The surface that the binder covers is a largely hydrophobic stretch of β-strands, interrupted by a few charged side chains and bordered by loops and a small helical patch. It belongs to a DUF4488 domain-containing protein from Bacteroidales, and the binder is a helical miniprotein of 83 residues. Nothing here was measured experimentally; all structures and binding effects are computational predictions.

Target sequence: MMKKFLMLFAFILGATTISAQSVKKADLVGTWQLCNMIDGMLDSSPEIKRAPYLKVFSPGGALTNLMISKEGDVFLTMEGTYEKKSDSSYVEHIKKLLVSSAMDGVDNLMKYEFLNENLMVITFQIVDENGEKMNCQEVWERVSMPSRK

Starting binder: LLDFIKKFFGDDDDPNVKRLKEIAKKLDEVDADITNALRFRAIFVLLIFAASSNDPEEAEEYLDKAEELLEKMEKEKEKKKKK

A model of the two together, with the target as the first chain:
């Protein structure tokens, strides 16, 4: 399962490399919604599924996560900051995490890449018991203001 | 984690929601620390996808993977605890 999921993301990233070059000036700042892509629909009819989980990068360096229940309740699930380290990496500084206070004060290095202005892949590594690294990828879609005409 | 999941789903009798709550309870018992924070994040994201899926088979696949990662955390904690 994880191998299949990671292969799907890697395939999509390879197919959109040319597009990523054209979006070098895209910015982390904004509101992003967690999503995934369906296996086997990459090139002909990719479908992005959207989870009710948001990440907000503020211009001043604040970083927050929000989750929305089926009933429409909004929960603040993470408070912290971020620090851009390069054009492809940032550190996430957790101040408070709703689901585990053991994570308070944790710093996580995240790698990121824009597939286009509105689609970002965040990658992080988990080290298993044998010291081997496993890449985990999250796809995030930018939340845009609807057109005002 | 389990307390948040209970607030989010209430008393839903859906087998996948029950399974999700069981995973959350076990994850709380392992109690992630700074050295496995990213594994905790990966499991949490898998639970979000399971909860968001309209396809029971897809949800089961996400839960299967979450359990696999959780079992690795449990084994590592047991090994450390015995030393």
């Amino acid at each position: 399962m994880m191998k299949k999921f990671l292969m799907l993301f890697a395939f999509i990233l390879g197919a959109t490399t040319i597009s990523a070059q054209s979006v070098k000036k895209a910015d982390l700042v904004g509101t992003w919604q967690l999503c995934n892509m369906i296996d086997g629909m990459l090139d002909s009819s990719p479908e992005i599924k959207r989870a009710p989980y948001l990440k907000v990068f503020s211009p001043g360096g604040a970083l927050t996560n929000l989750m929305i229940s089926k009933e429409g309740d909004v929960f603040l699930t993470m408070e912290g900051t971020y620090e851009k380290k390069s054009d492809s990496s940032y550190v996430e500084h957790i101040k408070k995490l709703l689901v585990s206070s053991a994570m308070d004060g944790v710093d996580n290095l995240m790698k990121y890449e824009f597939l286009n202005e509105n689609l970002m892949v965040i990658t992080f590594q988990i080290v298993d018991e044998n010291g081997e690294k496993m890449n985990c990828q999250e796809v995030w879609e930018r939340v845009s203001m609807p057109s005002r005409k | 984690l389990l307390d948040f999941i209970k607030k989010f789903f209430g008393d839903d009798d859906d087998p996948n929601v029950k399974r999700l709550k069981e995973i959350a309870k076990k994850l709380d018992e392992v109690d992630a620390d700074i050295t496995n924070a990213l594994r905790f994040r990966a499991i949490f994201v898998l639970l979000i996808f399971a909860a968001s899926s309209n396809d029971p088979e897809e949800a089961e696949e996400y839960l299967d993977k979450a359990e696999e990662l959780l079992e690795k955390m449990e084994k590592e904690k047991e090994k450390k605890k015995k030393k």

Each step makes one or two swaps in the current lead, the best binder so far, which at first is the starting design.

## Step 1: F8Y and F40Y

With F8Y and F40Y, predicted affinity is lowered relative to the start. In the binder's first helix, Tyr8 keeps target Met67 and Ser69 but loses Ile68. In its third helix, Tyr40 meets target Val99, Ser100 and Met103 just as phenylalanine does. Neither new hydroxyl gains a hydrogen bond to the target, so partly burying them may be costly. Both swaps are dropped.

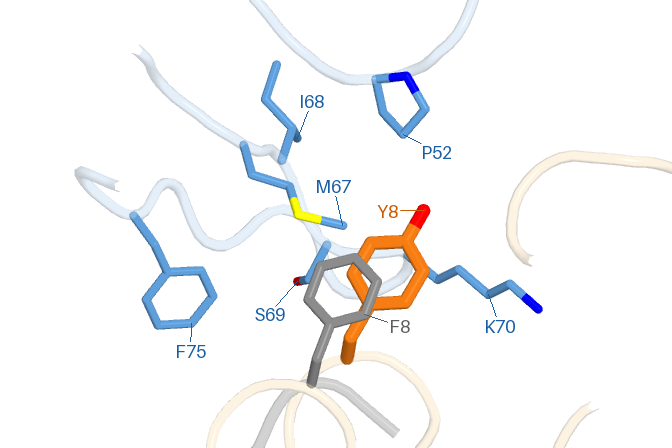
F8Y, with the old side chain in gray, the new one in orange, and target residues including Met67, Ile68 and Ser69 in blue. Throughout, dashed lines are the polar contacts of just the one model drawn; only those that persist from model to model count as bonds in the text.

## Step 2: L1M and F44L

The computed binding outcome for L1M and F44L is a loss against the current lead. At the binder's N-terminus, Met1 still touches target Val99, but without the backbone hydrogen bond. In helix 3, Phe44 rests against target Tyr53 and Val99, whereas the smaller leucine only grazes Val99, probably leaving a gap. The lead is unchanged.

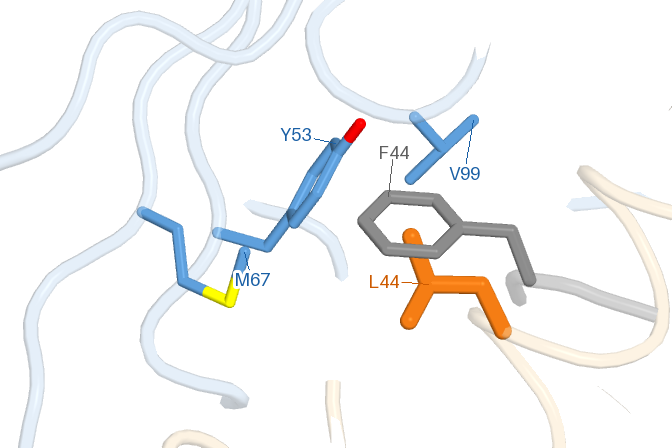
F44L with target Tyr53, Met67 and Val99.

## Step 3: F4M and E76M

In silico, F4M with E76M should lower affinity, and neither is kept. Binder Phe4, in helix 1, spans target Met67, Phe75, Thr77, Leu98 and Val99, of which methionine retains only Met67 and Val99. In helix 4, Met76 removes a negative charge beside target Glu129 and also reaches Asp128. The lost ring contacts plausibly outweigh any electrostatic relief.

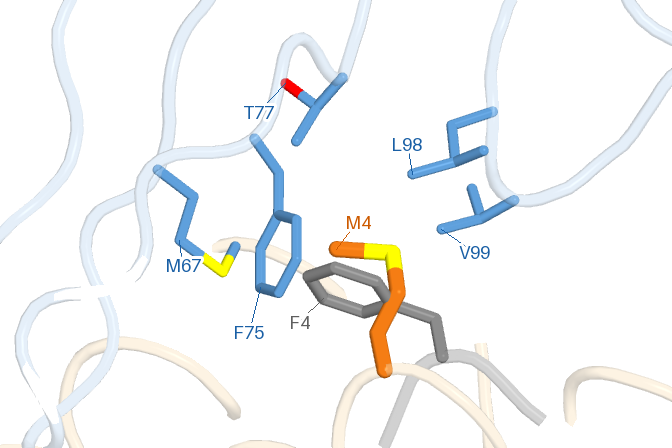
F4M with target Met67, Phe75, Thr77, Leu98 and Val99.

## Step 4: I48T and E76N

The variant with I48T and E76N is predicted to be affinity-lowering and is set aside. Binder Thr48, in helix 3, keeps target Tyr53 and Met67 and adds Pro52, but brings a hydroxyl into mostly nonpolar surroundings. Binder Phe40 also loses target Val99 and Met103. These changes may cost more than Asn76 recovers by removing the charge next to target Glu129.

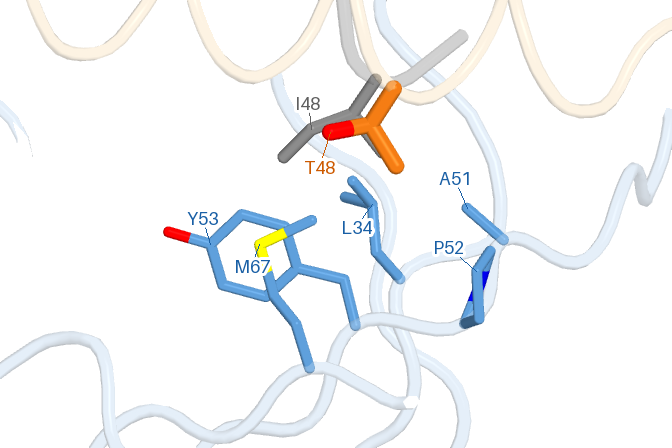
I48T with target Pro52, Tyr53 and Met67.

## Step 5: A37Y and E76I

With A37Y and E76I, the modelled association with the target improves. In helix 3, Ala37 reaches only target Met103, while tyrosine lies against Ile94, Leu97, Met103 and Asn108 and hydrogen-bonds to Glu92. Binder Ile76 touches target Asp128 and Glu129 without the former like charge. The tyrosine appears to fill unused space while satisfying its hydroxyl, although this step cannot separate the two swaps. Both enter the current lead.

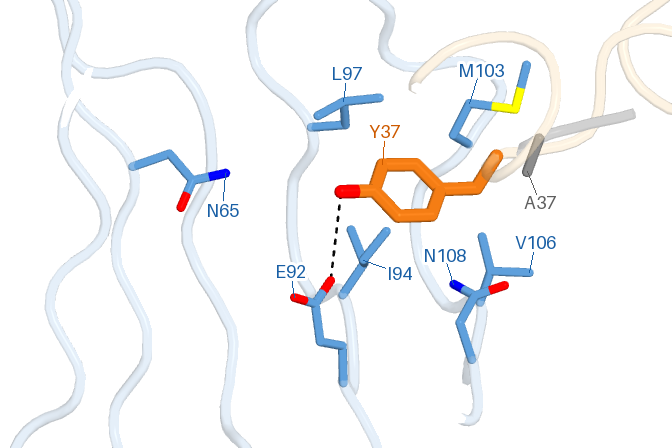
A37Y with target Glu92, Ile94, Leu97, Met103 and Asn108.

## Step 6: N36D

The predicted interface with N36D is better than that of the current lead, and the swap is carried forward. Binder residue 36 only brushes target Met103 before and after, so its own contacts do not explain the gain. Nearby, binder Ile34 gains target Met103 and Val106, and binder Phe40 regains Met103, while some other contacts lapse. Aspartate may stabilize the start of helix 3, where a negative charge suits the helix dipole.

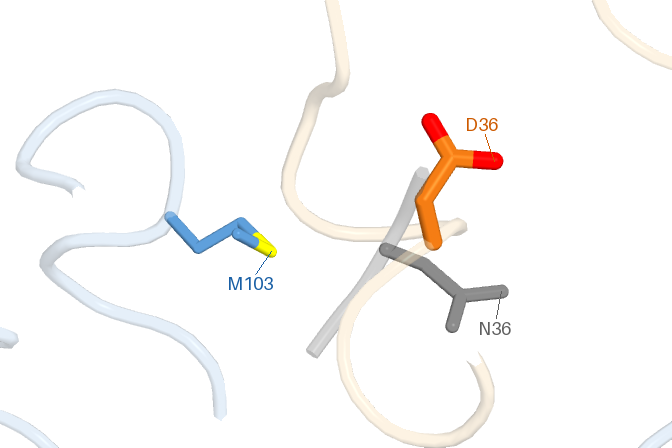
N36D with target Met103.

## Step 7: R39F and V45N

Together, R39F and V45N raise predicted affinity above that of the current lead. Both lie in helix 3. Binder Arg39 hydrogen-bonds to the backbone of target Val127, whereas phenylalanine settles against the nonpolar Ile126 and Met134. Binder position 45 trades a contact with target Leu34 for a hydrogen bond to Glu138. Each new side chain suits its neighbours, so either could contribute, and both are kept.

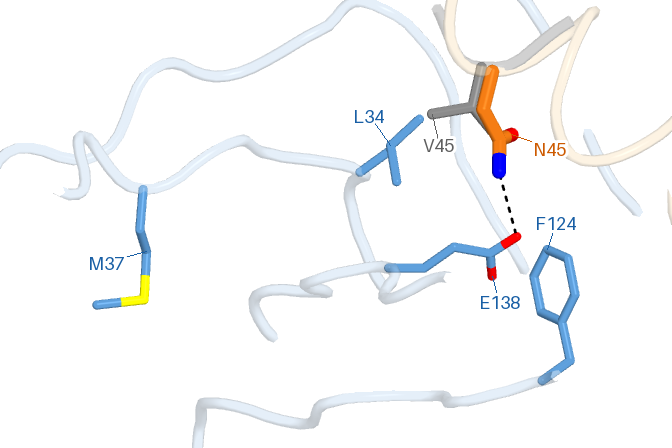
V45N with target Leu34, Met37, Phe124 and Glu138.

## Step 8: D33A and F44W

For D33A and F44W, the computed outcome is a large loss, and the current lead stands. Alanine removes the faint contact of binder Asp33, a loop residue, with target Ala102 and Met103. Binder Trp44 keeps target Val99 but exchanges Tyr53 for Met67, and the hydrogen bond from binder Tyr37 to target Glu92 disappears. The larger ring may unseat helix 3.

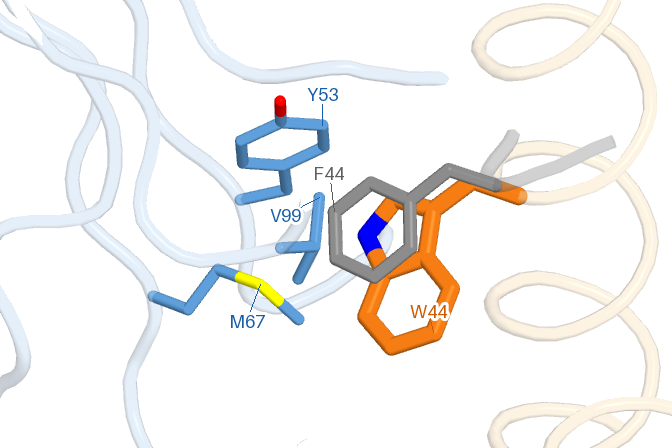
F44W with target Tyr53, Met67 and Val99.

## Step 9: F8V and F40D

In silico, F8V with F40D should lower affinity sharply. Binder Val8 keeps target Ser69 and Phe75 but no longer reaches Met67 or Ile68. Binder Phe40 covers target Val99, Ser100 and Met103, whereas aspartate finds no lasting partner. Both swaps remove hydrophobic surface, which probably accounts for the decline, and both are discarded.

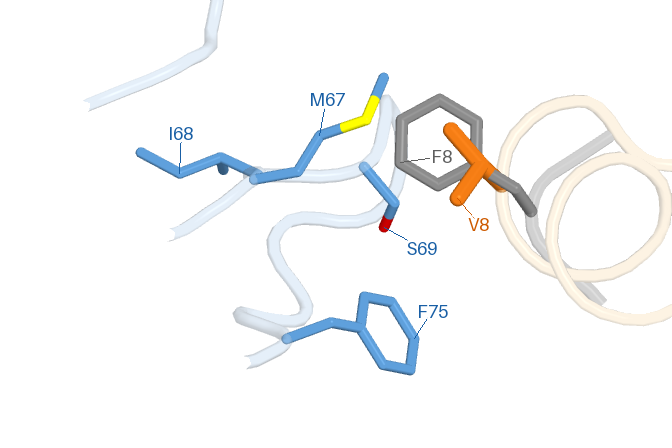
F8V with target Met67, Ile68, Ser69 and Phe75.

## Step 10: Y37S and R41Q

The pair Y37S and R41Q is predicted to be strongly affinity-lowering. Binder Ser37 hydrogen-bonds to target Asn108 but gives up Glu92, Ile94 and Leu97. One helical turn along, Arg41 forms salt bridges with target Glu92 and Glu138, while glutamine offers only a hydrogen bond to Glu92. The new bonds seem a poor exchange for ring packing and charge pairing, and neither swap is kept.

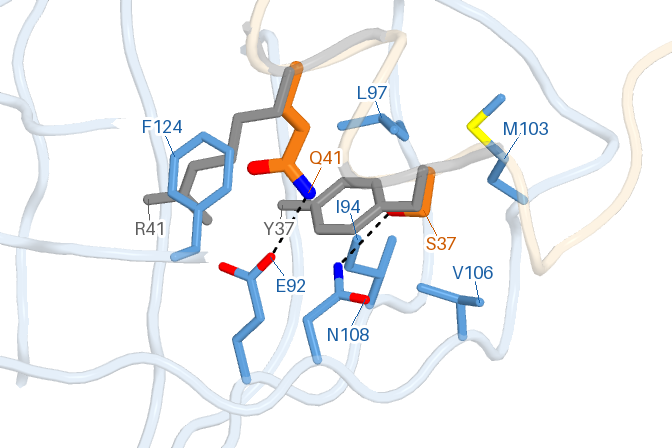
Y37S and R41Q with target Glu92, Ile94, Leu97, Asn108 and Phe124.

## Step 11: L1V and Y37W

With L1V and Y37W, the modelled association deteriorates greatly. Binder Val1 stays against target Val99 and restores the backbone hydrogen bond lost in step 7. Binder Trp37 preserves the nonpolar contacts of tyrosine but loses target Asn108 and the bond to Glu92. This suggests that aromatic bulk cannot replace a well-placed hydroxyl, though the swap is not tested alone. The lead is retained.

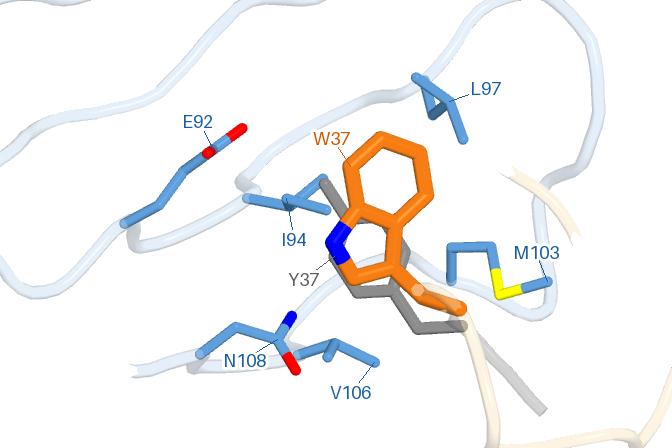
Y37W with target Glu92, Ile94, Leu97, Met103, Val106 and Asn108.

## Step 12: L69R and I76P

The interface computed for L69R and I76P is far worse than that of the current lead, so both helix 4 swaps are dropped. Binder Leu69 sits against target Ile126 and Met134; arginine loses Met134 but forms a salt bridge with target Asp39. Binder Pro76 leaves target Asp128 and scarcely meets Glu129. Proline may distort the helix, and binder Tyr37 again loses its bond to target Glu92.

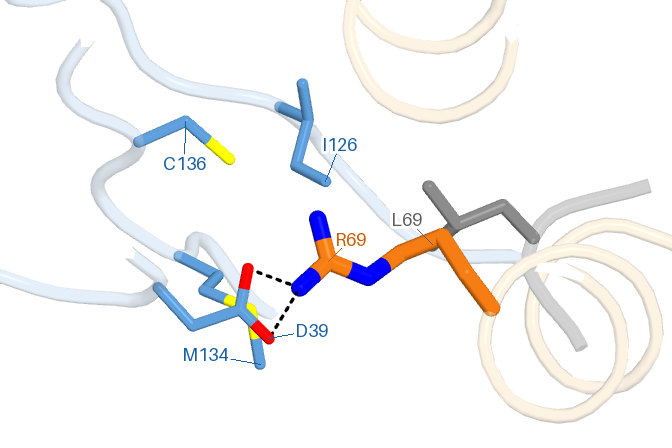
L69R with target Asp39, Ile126, Met134 and Cys136.

## Step 13: F8L and R41W

With F8L and R41W, expected affinity falls far below that of the current lead, which stays. Binder Leu8 retains target Met67 and Ser69 but loses Ile68 and Phe75. Binder Trp41 contacts target Tyr53 and Phe124 and hydrogen-bonds to Glu138, but cannot form salt bridges. Although it removes a like charge near target Lys55, it probably leaves Glu92 and Glu138 poorly compensated.

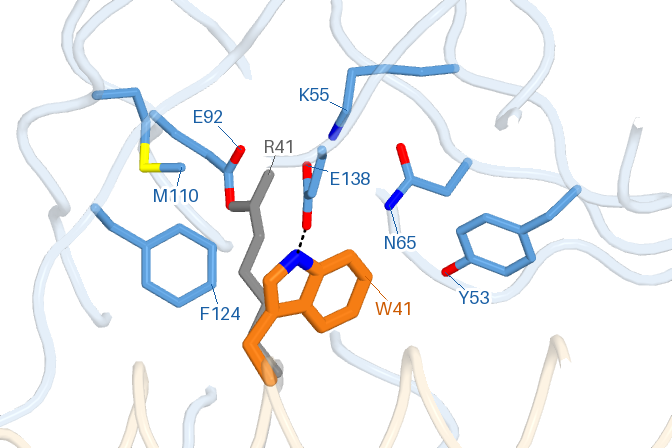
R41W with target Tyr53, Lys55, Glu92, Phe124 and Glu138.

## Step 14: D33V and S52E

The predicted binding outcome for D33V and S52E is a loss, and neither is adopted. Both positions make only glancing contacts beforehand. Binder Val33 now leans on target Ser100 and Met103, while Glu52, in helix 3, meets target Ala51 and Pro52 and makes a backbone hydrogen bond with Lys49. However, binder Tyr37 loses target Glu92 and Met103, so gains at the edges may come at the centre's expense.

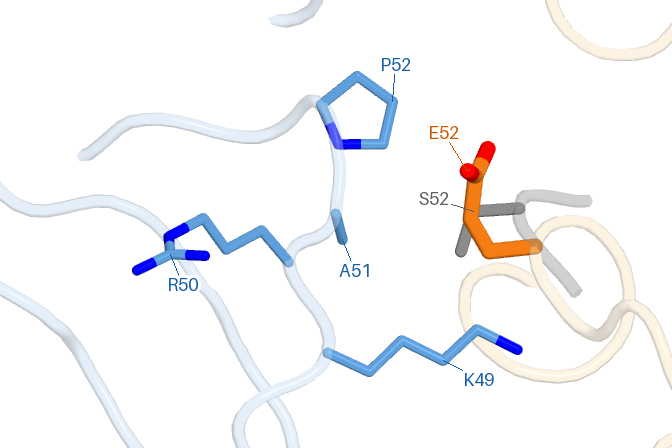
S52E with target Lys49, Arg50, Ala51 and Pro52.

## Step 15: T35P

In silico, T35P should lower affinity, and the current lead is kept. Binder Thr35, early in helix 3, has no persistent target contact, whereas proline meets target Ala102 and Met103. In exchange, binder Ile34 and Tyr37 lose target Val106, and binder Phe39 loses target Met134. The rigid proline may shift how the helix sits.

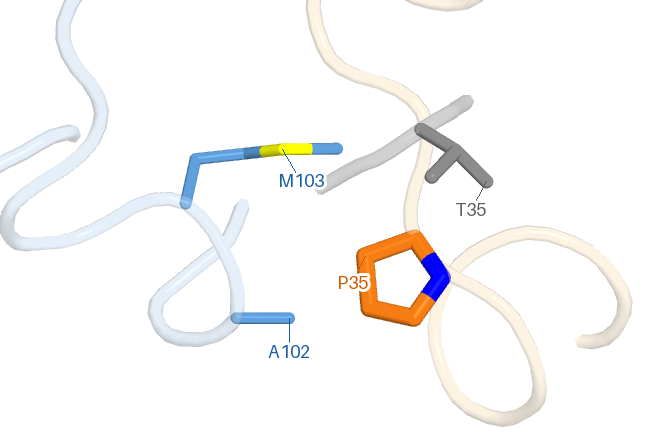
T35P with target Ala102 and Met103, the old binder being laid onto the new pose.

## Step 16: F8L and K79F

The variant with F8L and K79F is predicted to be roughly affinity-preserving and does not replace the current lead. Binder Leu8 here keeps target Met67 and Phe75 but loses Ile68 and Ser69. In helix 4, Phe79 forfeits the lysine's hydrogen bond to the backbone of target Glu129 and gains no stable contact. Leucine thus seems tolerable at position 8, which points to R41W as the likelier cause of the decline in step 13.

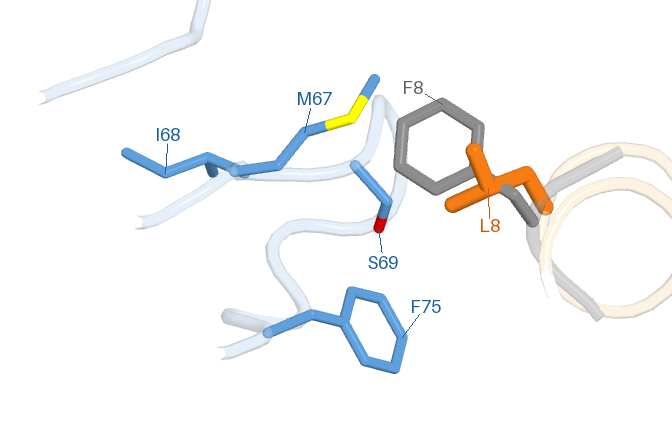
F8L with target Met67, Ile68, Ser69 and Phe75.

## The resulting binder

The best design is the lead from step 7, carrying N36D, A37Y, R39F, V45N and E76I. It is predicted to bind far better than the start, with a confidently modelled interface.

Final binder: LLDFIKKFFGDDDDPNVKRLKEIAKKLDEVDADITDYLFFRAIFNLLIFAASSNDPEEAEEYLDKAEELLEKMEKIKEKKKKK

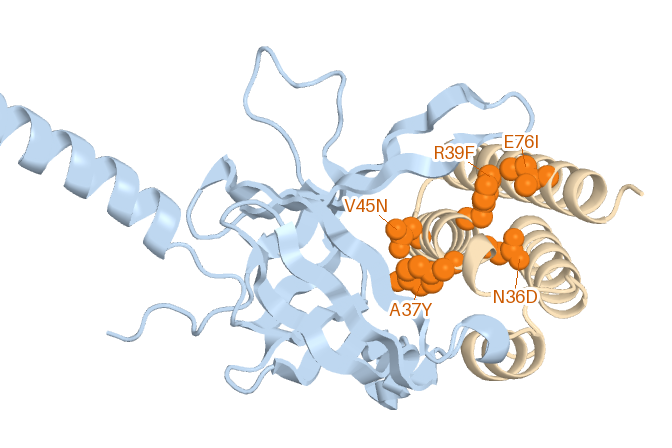
The whole final complex, with the target in pale blue, the binder in pale orange, and side chains that differ from the start as orange spheres.

## What the target wants

The predictions favor an interface centred on binder helix 3, although paired swaps make most single-position preferences inferences. Target Glu92 and Glu138 call for polar partners, supplied by binder Tyr37, the positively charged Arg41, and Asn45. Around them, phenylalanines at binder positions 4, 39, 40 and 44, with Ile48 and Leu69, cover the nonpolar surface. Binder position 8 suits phenylalanine and possibly leucine. Aspartate is preferred to asparagine at binder position 36, and an uncharged isoleucine at 76 fits beside target Asp128 and Glu129.

The predictions disfavor shrinking the rings at binder positions 4, 37, 40 and 44, placing tryptophan at 37, 41 or 44, or removing the charge at 41. They also weigh against more polar side chains at 8, 40 and 48, and proline at 35 or 76. New contacts at the rim appear to be worth little when they loosen the fit around binder Tyr37.